Engineer: Which surface of the target does the binder cover? The target is DNA-directed RNA polymerase subunit epsilon, and the starting design is a 78-residue minibinder.

Target sequence: MIYKVFYQETKDSSPRREQTKTLYLDIDAQTELDGRIQARQLVEEKIAYNIELIELLSDKHLEYEKETGAFQLTEF

Starting binder: GEVDGVTWVRTLREKVEEPDGREHTLYDVFATVTDPEGKVATYETEVEVVNPNYSDAEVRLLMDYLVEPNLGFILESN

The two are predicted to dock like this:
């Protein structure tokens, strides 16, 4: 499953559009909840900053992001 | 394309506490976009708000961040 993670690289947790970044993770988990936990843990371990949102992408949304060239998996 | 009339609603789906005490707040987010020609497109997604300390105003702002980047997908899906 593909998770889109919204985060900031600053320690200030206040949401700011210009500071919000995104990354994409491919996580193979048994349940959505397990996948969300793994996604959060992985980003916190590697980036160690402010995670705002985690969105689970539908197949249609993922296909759109691939077609537009916006999609790039993050590898740690 | 320029887009007017973007609205969204979040509905609490569930709160789940992890074994380490970390709380997940999951929302269903429904967005409606009306283009300048009056066509209506809808988008539904499932999102987790990770920081439990965000105010309601901050969560609303984050939902704008969720919807705005996806406007192209929303319009094309309809």
């Amino acid at each position: 499953m593909i998770y889109k993670v919204f985060y900031q690289e600053t320690k200030d947790s206040s949401p700011r559009r210009e500071q919000t970044k995104t990354l994409y993770l491919d996580i193979d988990a048994q349940t959505e909840l397990d996948g969300r936990i793994q996604a959060r843990q992985l980003v916190e371990e590697k980036i160690a900053y402010n995670i705002e949102l985690i969105e689970l992408l539908s197949d249609k949304h993922l296909e759109y992001e691939k077609e537009t060239g916006a999609f790039q998996l993050t590898e740690f | 394309g320029e887009v007017d009339g973007v609205t969204w609603v979040r509905t609490l789906r569930e709160k789940v506490e992890e074994p380490d005490g970390r709380e997940h707040t999951l929302y269903d987010v429904f967005a409606t976009v009306t283009d300048p020609e009056g066509k209506v497109a809808t988008y539904e997604t499932e999102v987790e708000v990770v920081n439990p300390n965000y105010s309601d105003a901050e969560v609303r702002l984050l939902m704008d961040y969720l919807v705005e980047p996806n406007l192209g997908f929303i319009l094309e899906s309809n």

Analyst: It covers an exposed strand edge and its surroundings. The binder's fourth strand and following loop pair with the target's backbone from Glu52 to Leu56. Its second and third strands meet the target helix bearing Leu33, Arg36 and Arg40, while its helix runs from target Pro15 and Arg17 to His61 and Tyr64. All structures and effects on binding here are computed rather than measured, reflecting how a prediction model judges the interface. Each design is compared with the parent, the best so far, and its edits carry forward only if it ranks higher.

Engineer: What does L62Y/N70Q do?

Analyst: It is predicted to be harmful. In the binder's helix, Tyr62 touches target Pro15, Glu52 and Leu53, as leucine does. Gln70 keeps asparagine's hydrogen bond to target His61 and adds bonds to Lys4 and Glu55. However, binder Tyr54 loses target Ser13 and Pro15, so the larger residue at 62 may be displacing it.

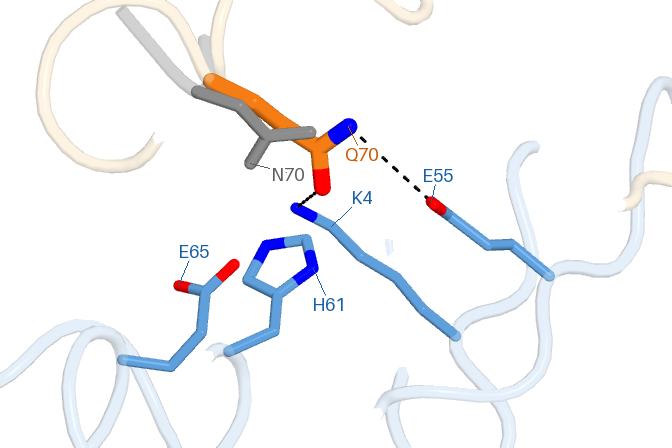
N70Q beside target Lys4, Glu55 and His61, with the old side chain gray, the new one orange and target residues blue. Only one of the repeated predictions is pictured each time, with dashes for its possible hydrogen bonds; some don't hold up in repeat predictions, and the text doesn't count them.

Engineer: And Y65F/N70D?

Analyst: That ranks about level with the parent. In the helix, Phe65 gives up tyrosine's hydrogen bonds to the target backbone but still lies against Pro15, Arg16 and Arg17. Asp70 loses the bond to target His61. This suggests that neither the hydroxyl nor that bond is essential.

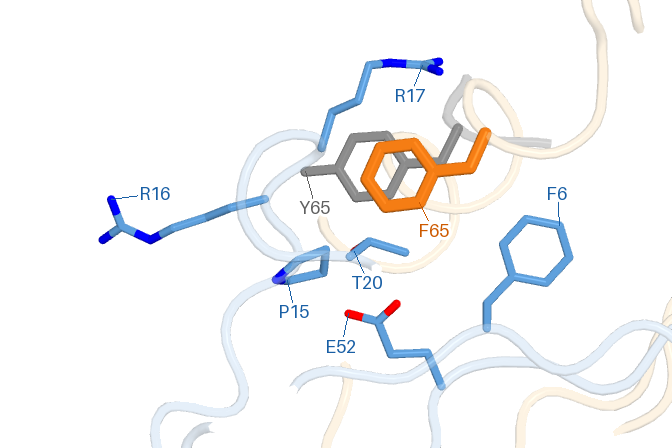
Y65F among target Phe6, Pro15, Arg16 and Arg17.

Engineer: How does H24E/L62Y fare?

Analyst: It ranks far lower. The parent's His24, on the third strand, rests against target Leu33 and Arg36. The edited binder cannot be placed reliably, so there are no new contacts to explain the drop.

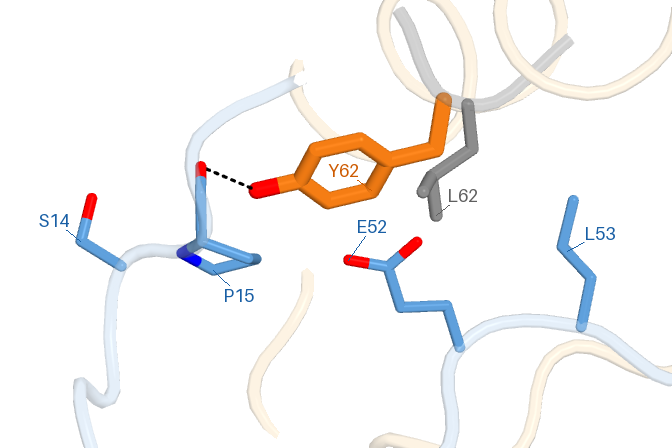
L62Y with target Pro15, Glu52 and Leu53.

Engineer: What about P69D?

Analyst: This edit is predicted to be helpful, and the design becomes the parent. Binder Pro69 leans on target Arg17, whereas Asp69 forms a salt bridge with target Lys4 and touches Phe6. An acid plausibly suits this basic patch, and removing a proline may also relieve strain in the binder's helix.

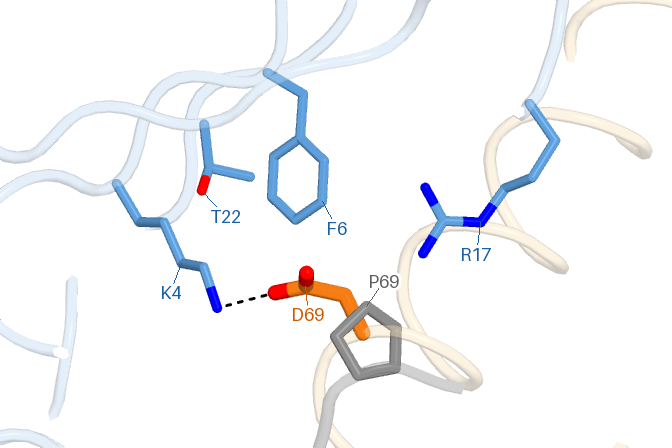
P69D near target Lys4, Phe6 and Arg17.

Engineer: What happens with V47M/Y65Q?

Analyst: The design ranks lower. Met47, on the fourth strand, touches target Leu53 just as valine does. Gln65 hydrogen-bonds to target Thr20 and Glu52 but leaves Pro15 and Arg16. The new polar contacts may be a poor substitute for a broad ring against that loop.

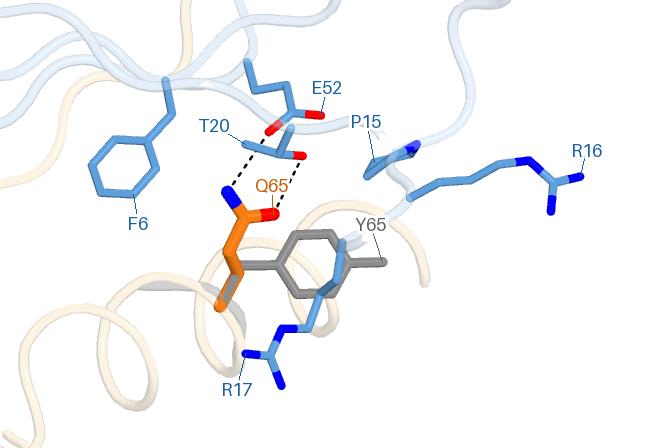
Y65Q with target Pro15, Arg17, Thr20 and Glu52.

Engineer: And D69Q/G72N?

Analyst: The pair is predicted to be harmless, with no gain either. Gln69 keeps target Phe6 but loses the salt bridge to Lys4. Further along the helix, Asn72 rests on target Tyr64, replacing glycine's backbone hydrogen bond. The charge at 69 thus looks dispensable, unless Asn72 compensates.

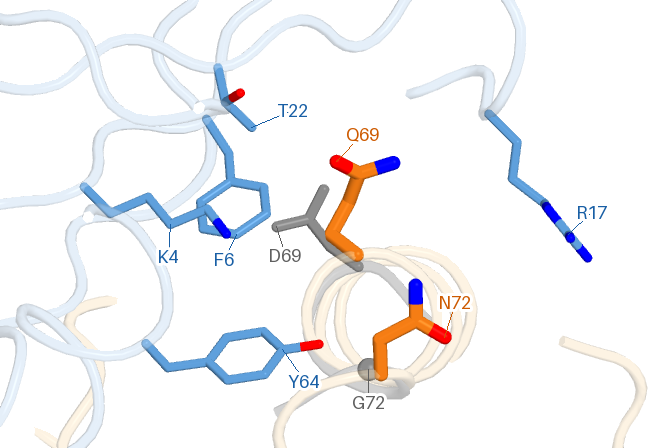
D69Q/G72N with target Lys4, Phe6 and Tyr64.

Engineer: Where does E58F/N70R land?

Analyst: It ranks about the same. In the helix, Phe58 stays against target Pro15 without glutamate's hydrogen bond to Ser14. Arg70 trades asparagine's hydrogen bonds for a salt bridge with target Glu55, but brings its positive charge near target Lys4. Gains and losses may cancel.

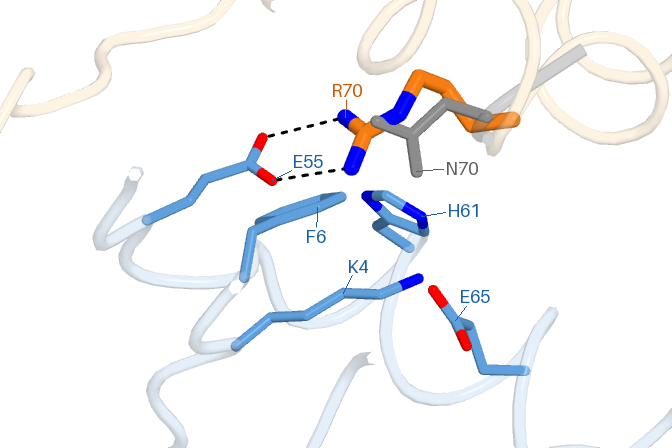
N70R beside target Lys4, Glu55 and His61.

Engineer: What comes of T45N/V47Y?

Analyst: It is predicted to be very harmful. Asn45 retains threonine's hydrogen bond to target Glu55 and adds one to the Leu56 backbone, while Tyr47 still touches target Leu53. Nearby, though, binder Glu48 loses its salt bridge to target Arg36, and binder Val49 leaves target Leu53. Threonine and valine are beta-branched and favor strands, so replacing both may unsettle the pairing strand.

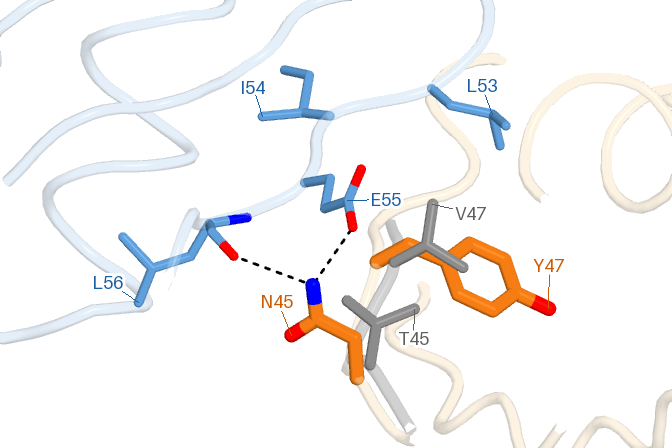
T45N/V47Y along target Leu53, Ile54, Glu55 and Leu56.

Engineer: How about V47W/Y65M?

Analyst: This ranks lower. For all its bulk, Trp47 finds no partner beyond target Leu53. Met65 reaches target Arg17 and Thr20 but loses the ring's contacts with Pro15 and Arg16. The bridge from binder Glu48 to target Arg36 also goes. Either edit could be responsible.

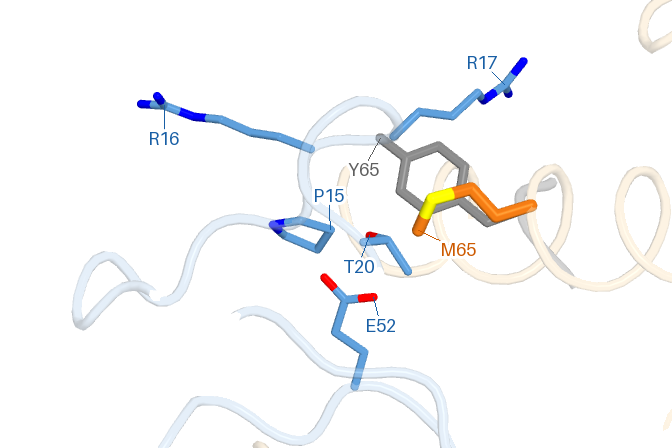
Y65M near target Pro15, Arg16, Arg17 and Thr20.

Engineer: And V16I/L66N?

Analyst: Together they are predicted to be harmful. On the second strand, Ile16 keeps target Leu33 and adds Ile37. In the helix, Asn66 exchanges leucine's contact with target Phe6 for a hydrogen bond to Glu55. Putting a polar group in that hydrophobic spot may be the cost.

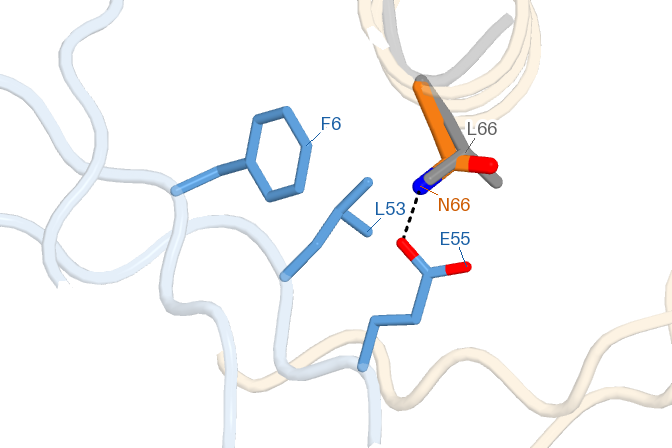
L66N with target Phe6, Leu53 and Glu55.

Engineer: What does T45H do?

Analyst: It is predicted to be harmless, and the parent stays. His45 loses threonine's packing against target Glu55 but preserves the hydrogen bond. Binder Tyr43 switches from target Glu55 and His61 to Ser58. Position 45 apparently does not require threonine.

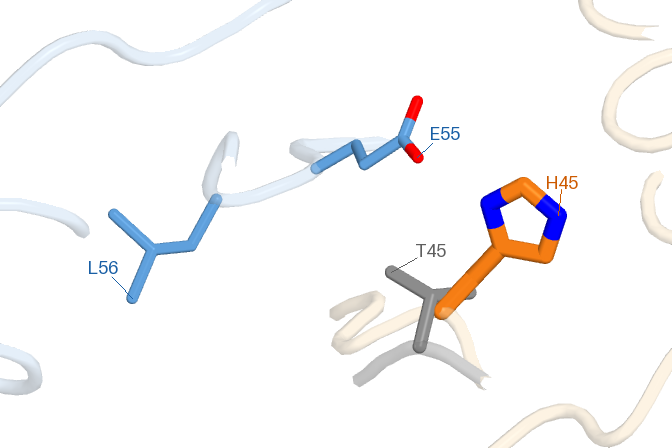
T45H beside target Glu55 and Leu56.

Engineer: How does P19H/N78Q fare?

Analyst: It ranks higher, and both edits carry forward. Pro19, on the second strand, has no stable contact, while His19 lies against target Leu33 and Ile37. Binder Glu17 gains a salt bridge and His24 a hydrogen bond to target Arg36, though binder Glu18 loses its bridge to target Arg40. The binder's terminal residue has no lasting contact in either form. Covering the helix's hydrophobic patch is the likelier cause, but the edits are not separated.

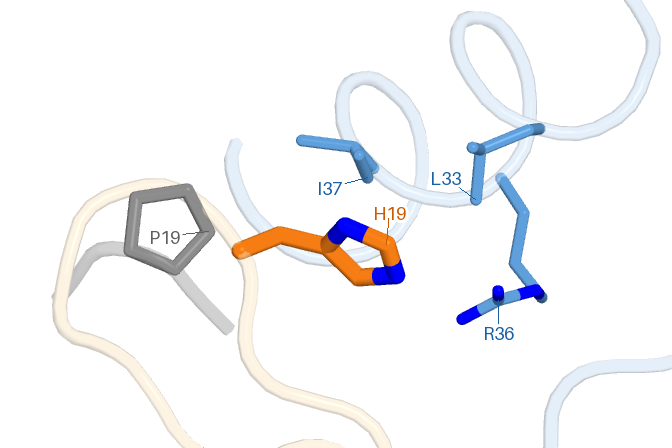
P19H with target Leu33, Arg36 and Ile37, the old binder overlaid on the new pose.

Engineer: What about V50D/E58R?

Analyst: That design ranks far lower. In the binder's loop, Val50 nestles against target Arg40, Ile51 and Ile54 and pairs with the Glu52 backbone. Asp50 swaps all this for a salt bridge to target Arg40. Arg58 keeps target Pro15 and adds a bond to the Asp12 backbone. Losing the hydrophobic anchor and its backbone pairing probably dominates.

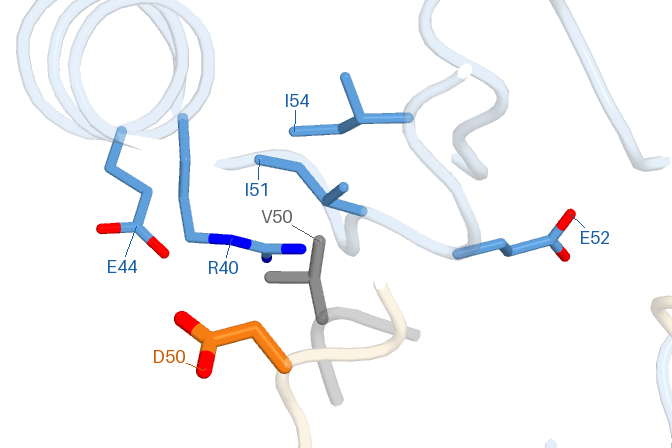
V50D among target Arg40, Ile51, Glu52 and Ile54.

Engineer: And D69E/G72Y?

Analyst: It is predicted to be harmful. Glu69 keeps target Lys4 and Phe6, reaches Thr22 and adds a salt bridge to Arg17. Tyr72, like glycine, only grazes target Tyr64. These local contacts do not explain the result, although elsewhere binder Arg22 loses its bridge to target Glu44.

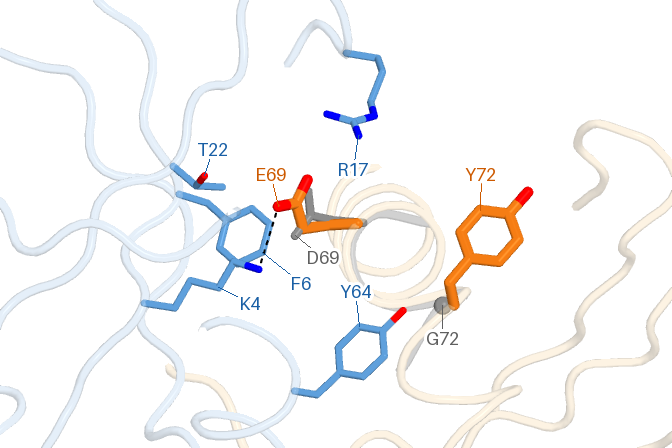
D69E/G72Y with target Lys4, Phe6, Arg17 and Tyr64.

Engineer: Where does L26H/V50I land?

Analyst: It ranks lower than the parent. His26, on the third strand, meets target Arg36 as leucine does, and Ile50 retains valine's contacts while adding packing against target Glu52. Binder His19 loses target Leu33, and binder His24 its bond to target Arg36. The sheet may sit less well on the target helix, but the cause is unclear.

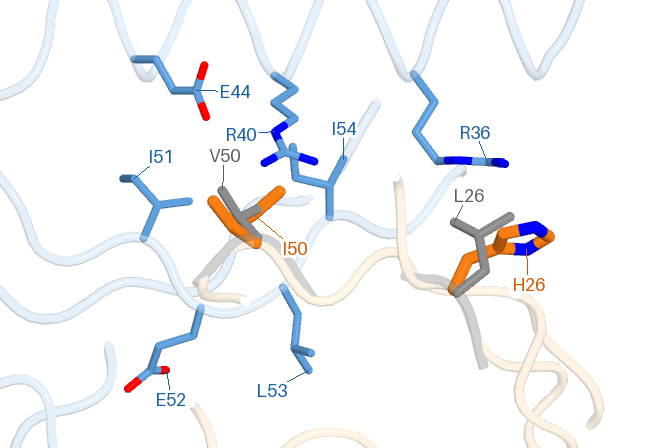
L26H/V50I near target Arg36, Arg40, Ile51 and Ile54.

Engineer: What happens with N51E/Y65L?

Analyst: The pair is predicted to be harmful. Binder loop position 51 only brushes the target before and after. Leu65 touches target Arg17 and Thr20, but lacks tyrosine's backbone bonds and its contacts with Pro15 and Arg16. Hydrophobicity alone seems insufficient there.

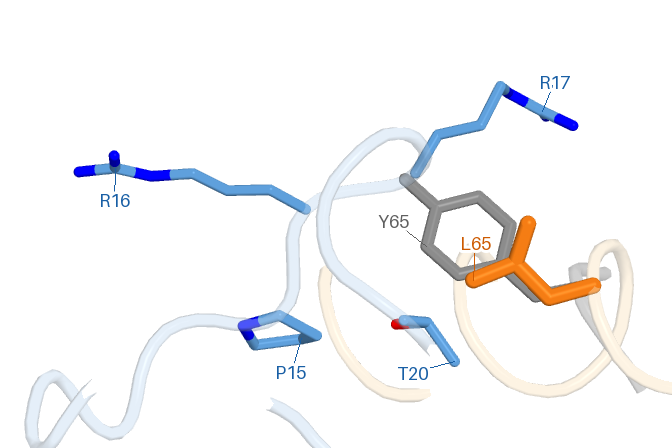
Y65L beside target Pro15, Arg16, Arg17 and Thr20.

Engineer: How about V59I/Y65W?

Analyst: This ranks higher and becomes the parent. Binder helix position 59 makes no consistent target contact with either residue. Trp65 covers target Pro15, Arg16 and Arg17 without tyrosine's hydrogen bonds, and binder Asn51 gains backbone pairing with target Ile51. The larger ring may fit the loop better, though Ile59 could contribute from within the binder.

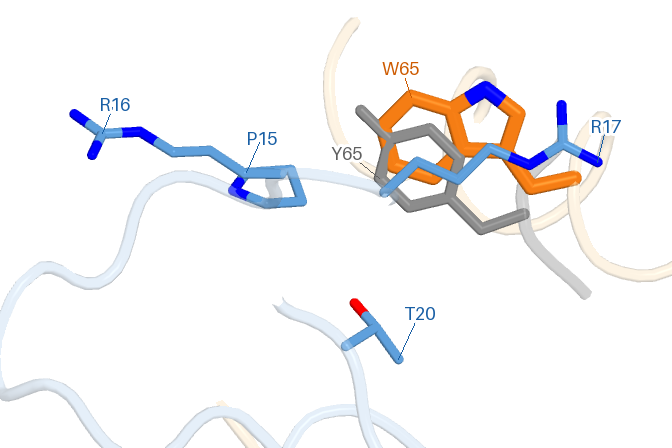
Y65W beside target Pro15, Arg16, Arg17 and Thr20.

Engineer: And N51L/G72Y?

Analyst: It ranks lower. Leu51 keeps the backbone pairing with target Ile51 but loses asparagine's hydrogen bond to target Asn50, and binder Tyr54 loses its bond there too. Tyr72 again hardly reaches target Tyr64, while binder Phe73 loses its backbone bond to that residue. The lost polar contacts may matter, but G72Y also appears in another lower-ranked design.

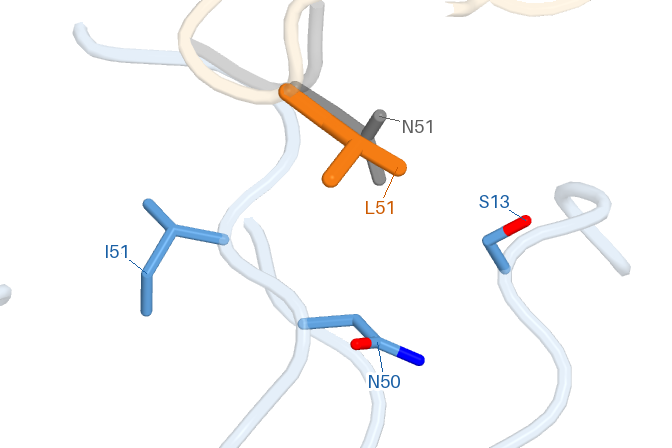
N51L with target Ser13, Asn50 and Ile51.

Engineer: Which design is best overall?

Analyst: The one carrying P19H/V59I/Y65W/P69D/N78Q. It ranks far higher than the start, and its interface is predicted with confidence.

Final binder: GEVDGVTWVRTLREKVEEHDGREHTLYDVFATVTDPEGKVATYETEVEVVNPNYSDAEIRLLMDWLVEDNLGFILESQ

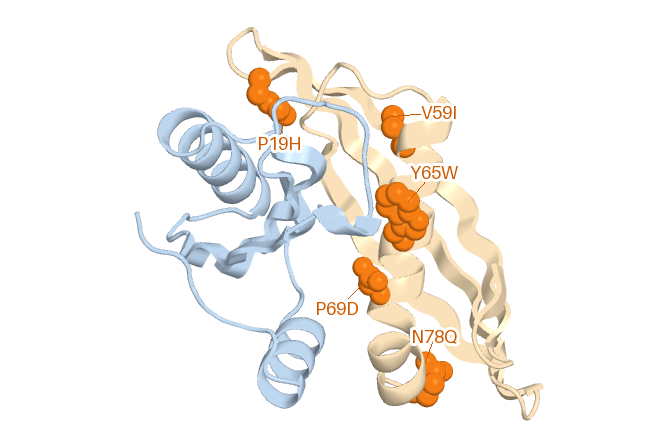
The final complex, with the target pale blue, the binder pale orange and side chains that differ from the start as orange spheres.

Engineer: What does this target want from a binder?

Analyst: The predictions favor backbone pairing along the target's exposed strand, supported by compact valines at binder positions 47, 49 and 50 and a hydrogen-bonding side chain at 45 facing target Glu55. Against the target helix, they favor binder His19 over target Leu33 and Ile37, with binder Glu17 and Glu48 meeting the nearby arginines.

On the binder's helix, they favor an aromatic ring at 65 across target Pro15 to Arg17, leucine at 66 against target Phe6, and aspartate over proline at 69, which bridges to target Arg17 in the final model. Binder position 70 appears tolerant.

Since most edits come in pairs, the cautions are inferences: avoid bulk at binder positions 47, 62 and 72, charge at 50, a polar residue at 66 and loss of the ring at 65. In these predictions, extra hydrogen bonds or salt bridges do not reliably make up for lost packing.